# Tuning a nanobody against a RelE/ParE family toxin

The target is a bacterial RelE/ParE family toxin from a type II toxin-antitoxin system.

Target sequence: MSYEAYLTETFQKSIKILKKKFRRVKDDLFSIIQVLEEDPTIGDPIPGWNKEIWKVRASSSDVKKGKRGGFRLIYFWKSEEFRVYLLAAYFKGDKTDITKRDIEKLLKKLNQELE

The binder is a 126-residue nanobody, starting from this sequence: EVQLVESGGGLVQPGGSLRLSCAASGRTSSSNSMAWYRQAPGKGRELVAGIVSGLFTNYADSVKGRFTISRDNAKNTLYLQMNSLRPEDTAVYYCAALRRNSFAILRGGDESIAYWGQGTLVTVSS

Predicted structure:
């Protein structure tokens, strides 16, 4: 049974930013998105969000040696729900951790988009 | 409501090219998840190519490397550039869209399609 990955506006903005440095970012993220459509539990819940905000790693094929980090994909998913909302992506080397404030902004934008 | 109107079909020789267009009208973000399907005589409708927000695409194996899906958001128009056409590509080509900006469009099942065009006939004949 497949889940439905929803492409949010904040996620699209993440891709546009990442494309400036990582030529193959779309292919790299598409791979992990396909896996999320099969099993959203492959990521890790971010503490403090009632197991509804998740983070998963994706390798970057643009990083030489492949050893300096990878992408992080942030998504909203409730375990009984069919839809997985892709919220943001970033490169770990450029940003160490997503903050509570960052997530609050992403969720606010998601709620506005879905209204 | 979204309306989809295809154009650009016709008769072409094997090895030739055609460019299909699909003009979308209406007030919906569904134009971000769109696809081309085709239906050959006596067969079911099959996904040819899908696109999500101009960022992610998928192609049927039979058309990979020959067909290119693209979108012009300013014109709200979906395109299918078809090169190196073969007799097997003969079909009615349909524009399709989801209600939502979803990767479901790339999986090829037509159960989630909310809007269909009327179709445009492509005939590839020697």
């Amino acid at each position: 049974m497949s889940y439905e990955a929803y492409l949010t506006e904040t996620f699209q903005k993440s891709i546009k930013i990442l494309k400036k440095k990582f030529r193959r970012v779309k292919d790299d993220l598409f791979s992990i998105i396909q896996v999320l459509e099969e099993d959203p539990t492959i990521g890790d819940p971010i503490p403090g969000w009632n197991k509804e905000i998740w983070k998963v790693r994706a390798s970057s094929s643009d990083v030489k040696k492949g050893k300096r980090g990878g992408f992080r994909l942030i998504y909203f998913w409730k375990s009984e729900e069919f839809r997985v909302y892709l919220l943001a992506a970033y490169f770990k080397g450029d940003k160490t951790d997503i903050t509570k404030r960052d997530i609050e902004k992403l969720l606010k934008k998601l709620n506005q988009e879905l209204e | 409501e979204v309306q989809l109107v295809e154009s650009g079909g016709g008769l072409v020789q094997p090895g030739g090219s055609l460019r299909l267009s699909c003009a979308a009208s209406g007030r919906t973000s569904s134009s971000n998840s769109m696809a081309w399907y085709r239906q050959a005589p006596g067969k079911g409708r099959e996904l040819v190519a899908g696109i999500v927000s101009g960022l992610f695409t998928n192609y049927a194996d039979s058309v990979k490397g020959r067909f290119t899906i693209s979108r012009d958001n300013a014109k709200n128009t979906l395109y299918l550039q078809m090169n190196s056409l073969r007799p097997e590509d003969t079909a009615v080509y349909y524009c399709a869209a989801l209600r939502r900006n979803s990767f479901a469009i790339l999986r090829g099942g037509d159960e989630s399609i909310a809007y269909w065009g009327q179709g445009t006939l492509v005939t590839v004949s020697s």

The site on the target combines a strand, running from E4 to L7, with helices that present the hydrophobic F30 and I33 and the acidic E37. Numbering is sequential along each chain and follows no antibody scheme.

All structures and outcomes here are computed, and none has been measured. Each design is made from, and compared with, the best one so far, called the working design.

## 1. R100E

Carrying R100E, the binder is predicted to bind worse than the starting sequence, which remains the working design. In CDR3, R100 rests against the target's Y6 and the similarly charged R83. Glutamate makes a salt bridge with R83 but sits near the target's E4, so it may simply trade one repulsion for another.

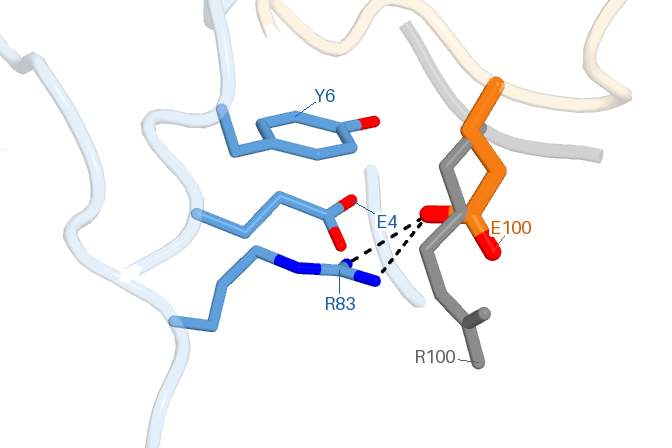
R100E near target E4, Y6 and R83, with the old side chain gray, the new one orange and target residues blue. Here and below, any dashes link polar atoms that lie close in one sampled model; the text counts only contacts that most of the models share.

## 2. R100Y/S102N/F103L

With R100Y/S102N/F103L, the binder is expected to bind far less avidly, and it cannot be placed reliably. Beforehand, S102 hydrogen-bonds to target E4, while F103 pairs with the backbone of target A5 and nestles among L7, F30, I33 and L86. A smaller leucine might underfill that patch, but any of these CDR3 swaps could be responsible.

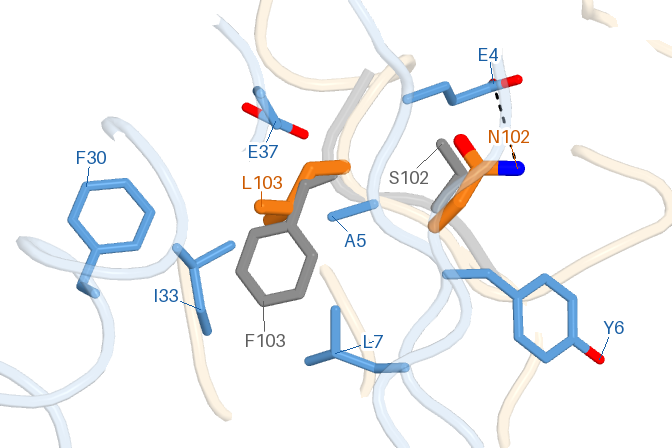
F103L and S102N beside target E4 to L7, F30, I33 and E37.

## 3. L106V

Note on L106V: predicted binding falls sharply. L106 in CDR3 leans on the target's F30, and the variant finds no convincing binding position. Valine is shorter and branches closer to the backbone, so it may miss the ring or alter the loop.

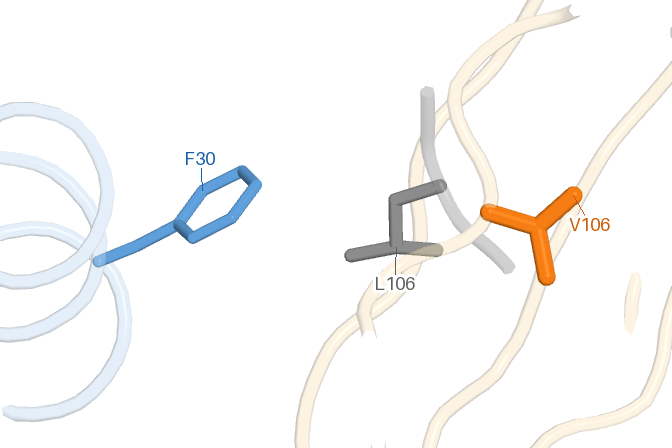
L106V laid onto the earlier design's pose, beside target F30.

## 4. S53A/F103W/D110S

According to the prediction, S53A/F103W/D110S makes the binder better at holding the target, and all three swaps enter the working design. In CDR2, A53 settles against target Q12, which serine only grazed. W103 keeps the backbone bond to target A5 and the contact with F30 and I33, and its larger ring reaches Q34 and E37. Position 110 makes no lasting contact either way.

Elsewhere, binder L55 gains target K16, while R100 leaves target R83 and N101 loses a hydrogen bond to target L7. No single swap can take the credit.

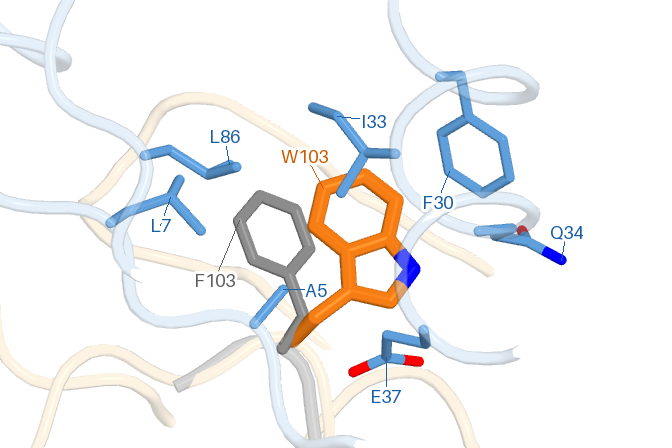
F103W among target A5, L7, F30, I33, Q34, E37 and L86.

## 5. G109N

The G109N variant is a keeper: it is predicted to bind better and becomes the working design. Neither residue at this CDR3 position touches the target consistently, so contacts do not explain the gain. Replacing a flexible glycine might steady the loop.

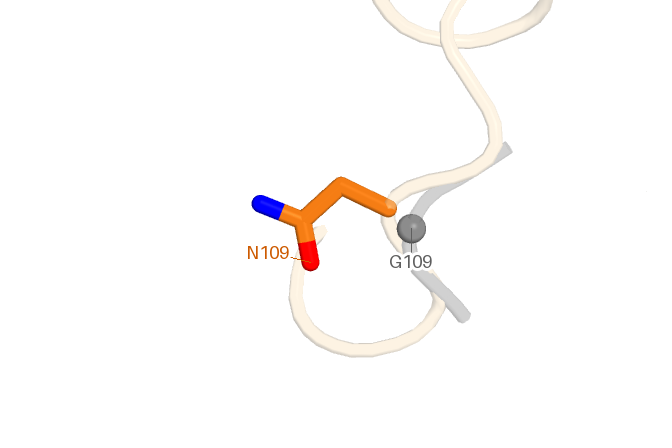
G109N, with no target residue close enough to draw.

## 6. R107K

Carrying R107K, the binder is modelled as binding far worse than the working design. R107 in CDR3 lies against target M1 and E37, forming a salt bridge with the latter. Lysine keeps the bridge and hydrogen-bonds to target S2 but loses the packing, suggesting that positive charge alone is not enough.

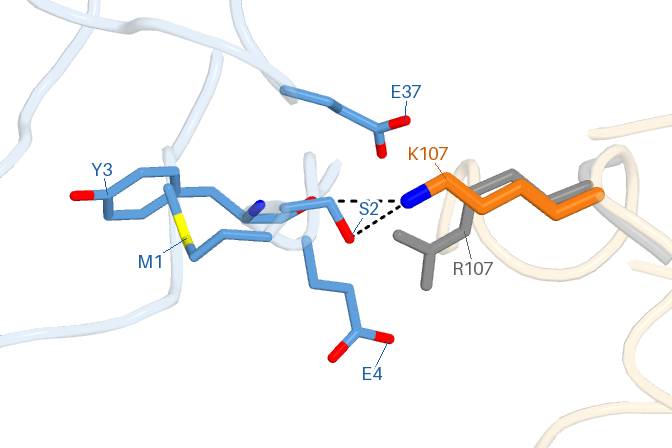
R107K with target M1, S2, Y3, E4 and E37.

## 7. A53Q

With A53Q, the binder is expected to hold the target much less avidly, and its placement becomes uncertain. A53 fits against the target's Q12 with just a methyl group, and there is probably too little room for glutamine.

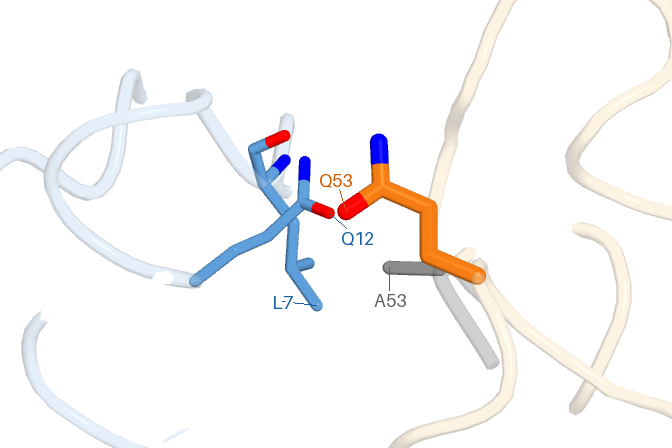
A53Q beside target L7 and Q12.

## 8. L55H/N101W/R107H

Note on L55H/N101W/R107H: computed binding drops steeply, leaving no dependable model of the complex. In the working design, L55 contacts target Q12, I15 and K16, N101 pairs with the backbone of target L7, and R107 bridges to target E37. Histidine is more polar than leucine and mostly uncharged, while tryptophan could crowd the strand, but these effects cannot be separated.

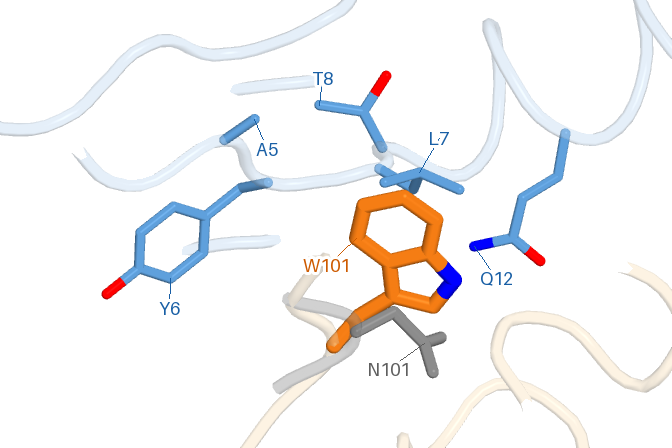
N101W laid onto the earlier design's pose, near target A5 to T8 and Q12.

## 9. W103I

According to the prediction, W103I makes the binder far worse at holding the target. Isoleucine retains the backbone bond to target A5 and still meets F30, I33 and E37, but loses both packing and a hydrogen bond with Q34. Binder L55 and N58 also part from target K16 and F30, respectively. Tryptophan's broad ring and hydrogen-bond donor seem to offer more than hydrophobicity alone.

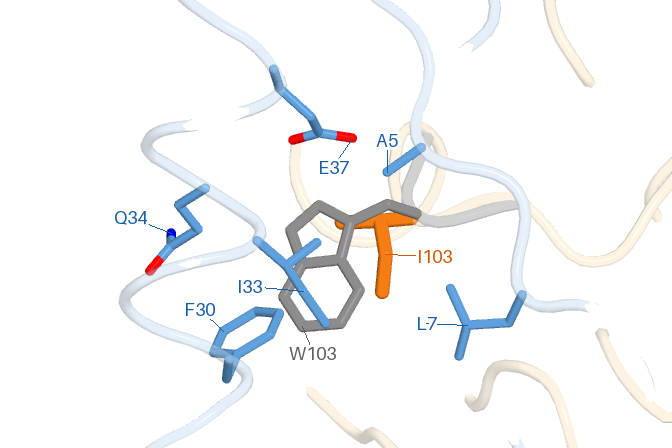
W103I among target A5, L7, F30, I33, Q34 and E37.

## 10. F56I/W103A/A104V

The F56I/W103A/A104V variant is one to drop, with far weaker predicted binding and a shifted pose. In CDR2, I56 meets target F30 instead of I33. In CDR3, V104 adds target Y6, and A103 pairs with the backbone of target L7 instead of A5, taking over from binder N101. Removing large rings may let the loop slide along the strand.

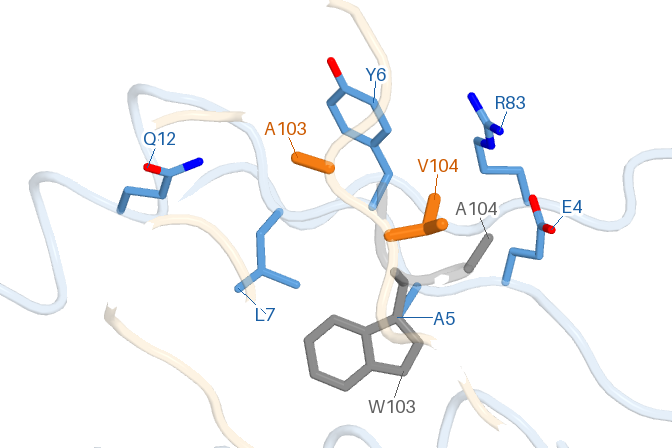
W103A and A104V near target E4 to L7, Q12 and R83, with the old binder laid onto the new pose.

## 11. R107S

Carrying R107S, the binder is predicted to bind worse than the working design. Short, neutral serine gives up the contact with target M1 and the salt bridge to E37. Binder R100 gains a bridge to target E4 but also approaches the positive R83, and apparently does not make up the loss.

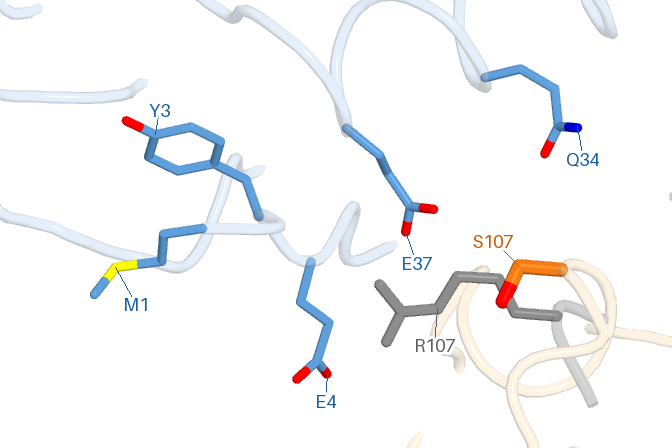
R107S with target M1, Y3, E4, Q34 and E37.

## 12. L106H

With L106H, the binder is expected to bind much less avidly, and no trustworthy pose emerges. L106 now only brushes target F30, so direct contact hardly explains the loss. Since valine also fares badly, leucine may help shape CDR3.

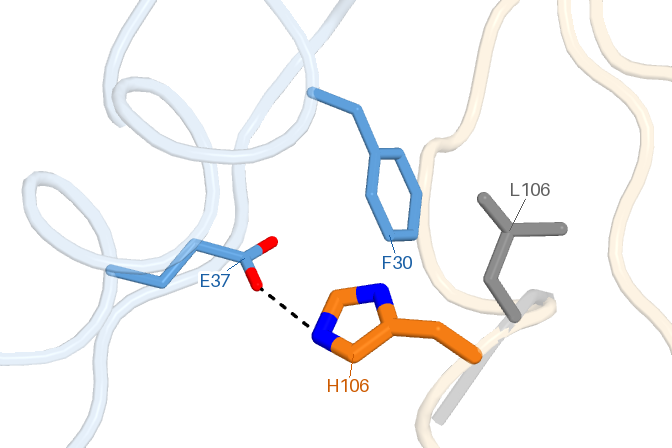
L106H near target F30 and E37.

## 13. R99K/W103F/S110D

Note on R99K/W103F/S110D: modelled binding goes down a long way. CDR3 positions 99 and 110 have no stable target contact before or after. F103 touches target L7 and L86 but gives up Q34 and E37, while binder L55 and N58 lose packing. This fits a preference for tryptophan, though the other swaps may contribute.

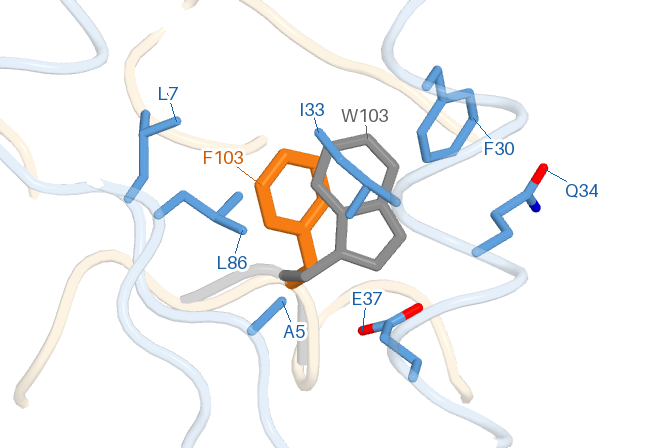
W103F among target A5, L7, F30, I33, Q34, E37 and L86.

## 14. R107T

According to the prediction, R107T leaves the binder far worse at holding the target. Threonine only skims target Q34 and E37 and cannot form a salt bridge. Arginine's combination of reach and a broad charged tip probably matters, although the contacts do not explain why serine costs less than threonine or lysine.

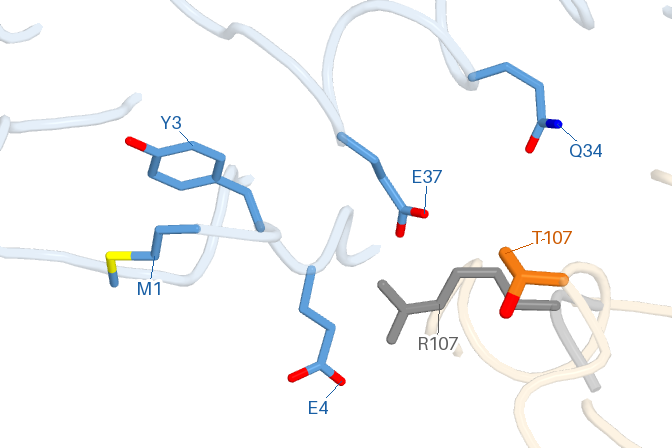
R107T with target M1, Y3, E4, Q34 and E37.

## 15. L98G

The L98G variant is a keeper, predicted to bind better, and becomes the working design. Neither residue at this CDR3 position engages the target steadily, but other contacts change. Binder R99 gains a salt bridge to target E4, despite nearing R83, and F56 reaches target I15. Binder R100 and A104 lose their packing against target Y6 and E4, respectively. Glycine may allow the loop to settle differently.

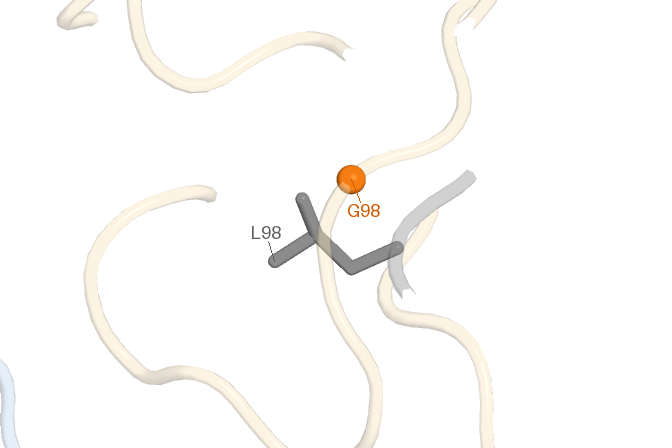
L98G, with no target residue near enough to show.

## 16. L55R/N58D/R99L

Carrying L55R/N58D/R99L, the binder is computed to bind far worse, with no clear position on the target. In CDR2, L55R would bring positive charge beside target K16, and N58D negative charge against target F30. R99L removes the charge that pairs with target E4. Each is a plausible cause.

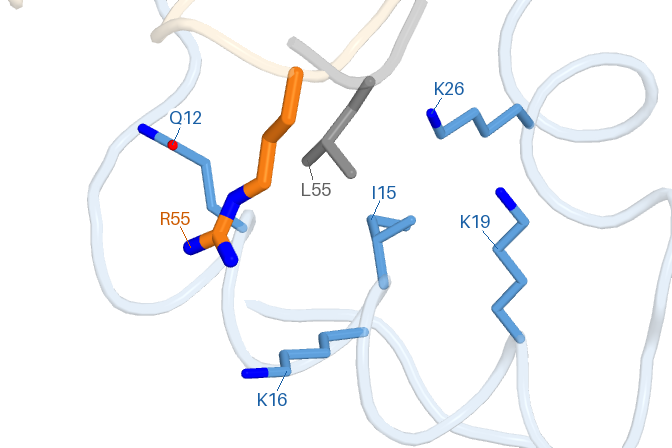
L55R near target Q12, I15, K16, K19 and K26.

## 17. A53K/L55M/R100T

With A53K/L55M/R100T, the binder is expected to bind far less avidly, and its pose is unresolved. Lysine may crowd target Q12, as suspected for glutamine, and methionine may fit target I15 and K16 differently. Threonine cannot reproduce the salt bridge that R100 now makes with target E113. Their separate shares are unknown.

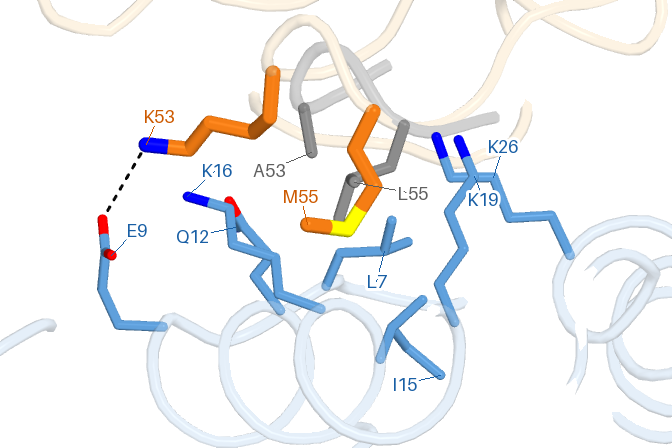
L55M and A53K near target L7, E9, Q12, I15, K16, K19 and K26.

## The resulting binder

Design 15 is the best overall. It carries S53A/L98G/F103W/G109N/D110S and is predicted to bind far better than the start, with a confidently modelled interface.

Final sequence: EVQLVESGGGLVQPGGSLRLSCAASGRTSSSNSMAWYRQAPGKGRELVAGIVAGLFTNYADSVKGRFTISRDNAKNTLYLQMNSLRPEDTAVYYCAAGRRNSWAILRGNSESIAYWGQGTLVTVSS

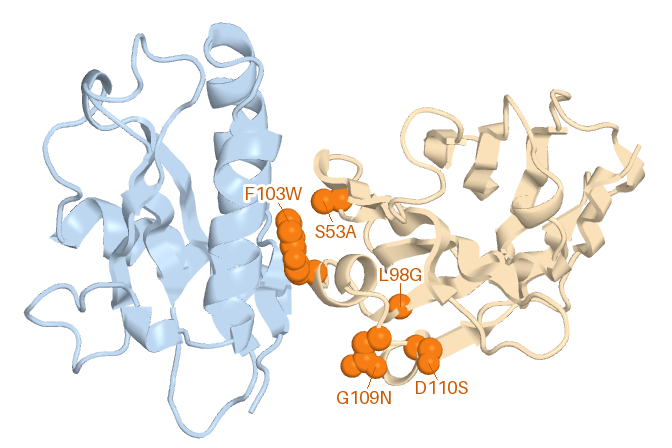
The final complex, with the target pale blue, the binder pale orange and side chains that differ from the start as orange spheres.

## What this target wants

The predictions favor a CDR3 that pairs with the target's strand, backbone to backbone, through N101 to target L7 and W103 to target A5. Tryptophan at 103 also covers target F30 and I33 and hydrogen-bonds to Q34. Around it, arginines meet acidic side chains: R99 pairs with target E4, R100 with target E113, and R107 with target E37 and E38. The small, polar S102 adds a hydrogen bond to target E4.

In CDR2, the models favor a small residue at 53 against target Q12, a neutral N58 against target F30, and hydrophobic V52, L55 and F56, which together cover target L7, F11, I15 and I33. They also prefer the binder's G98, L106 and N109, which make little or no contact and may act through loop shape.

The predictions argue against bulk at binder position 53, a smaller side chain at 103, charge reversal at 100, and replacing L106 or R107, even with a close chemical relative.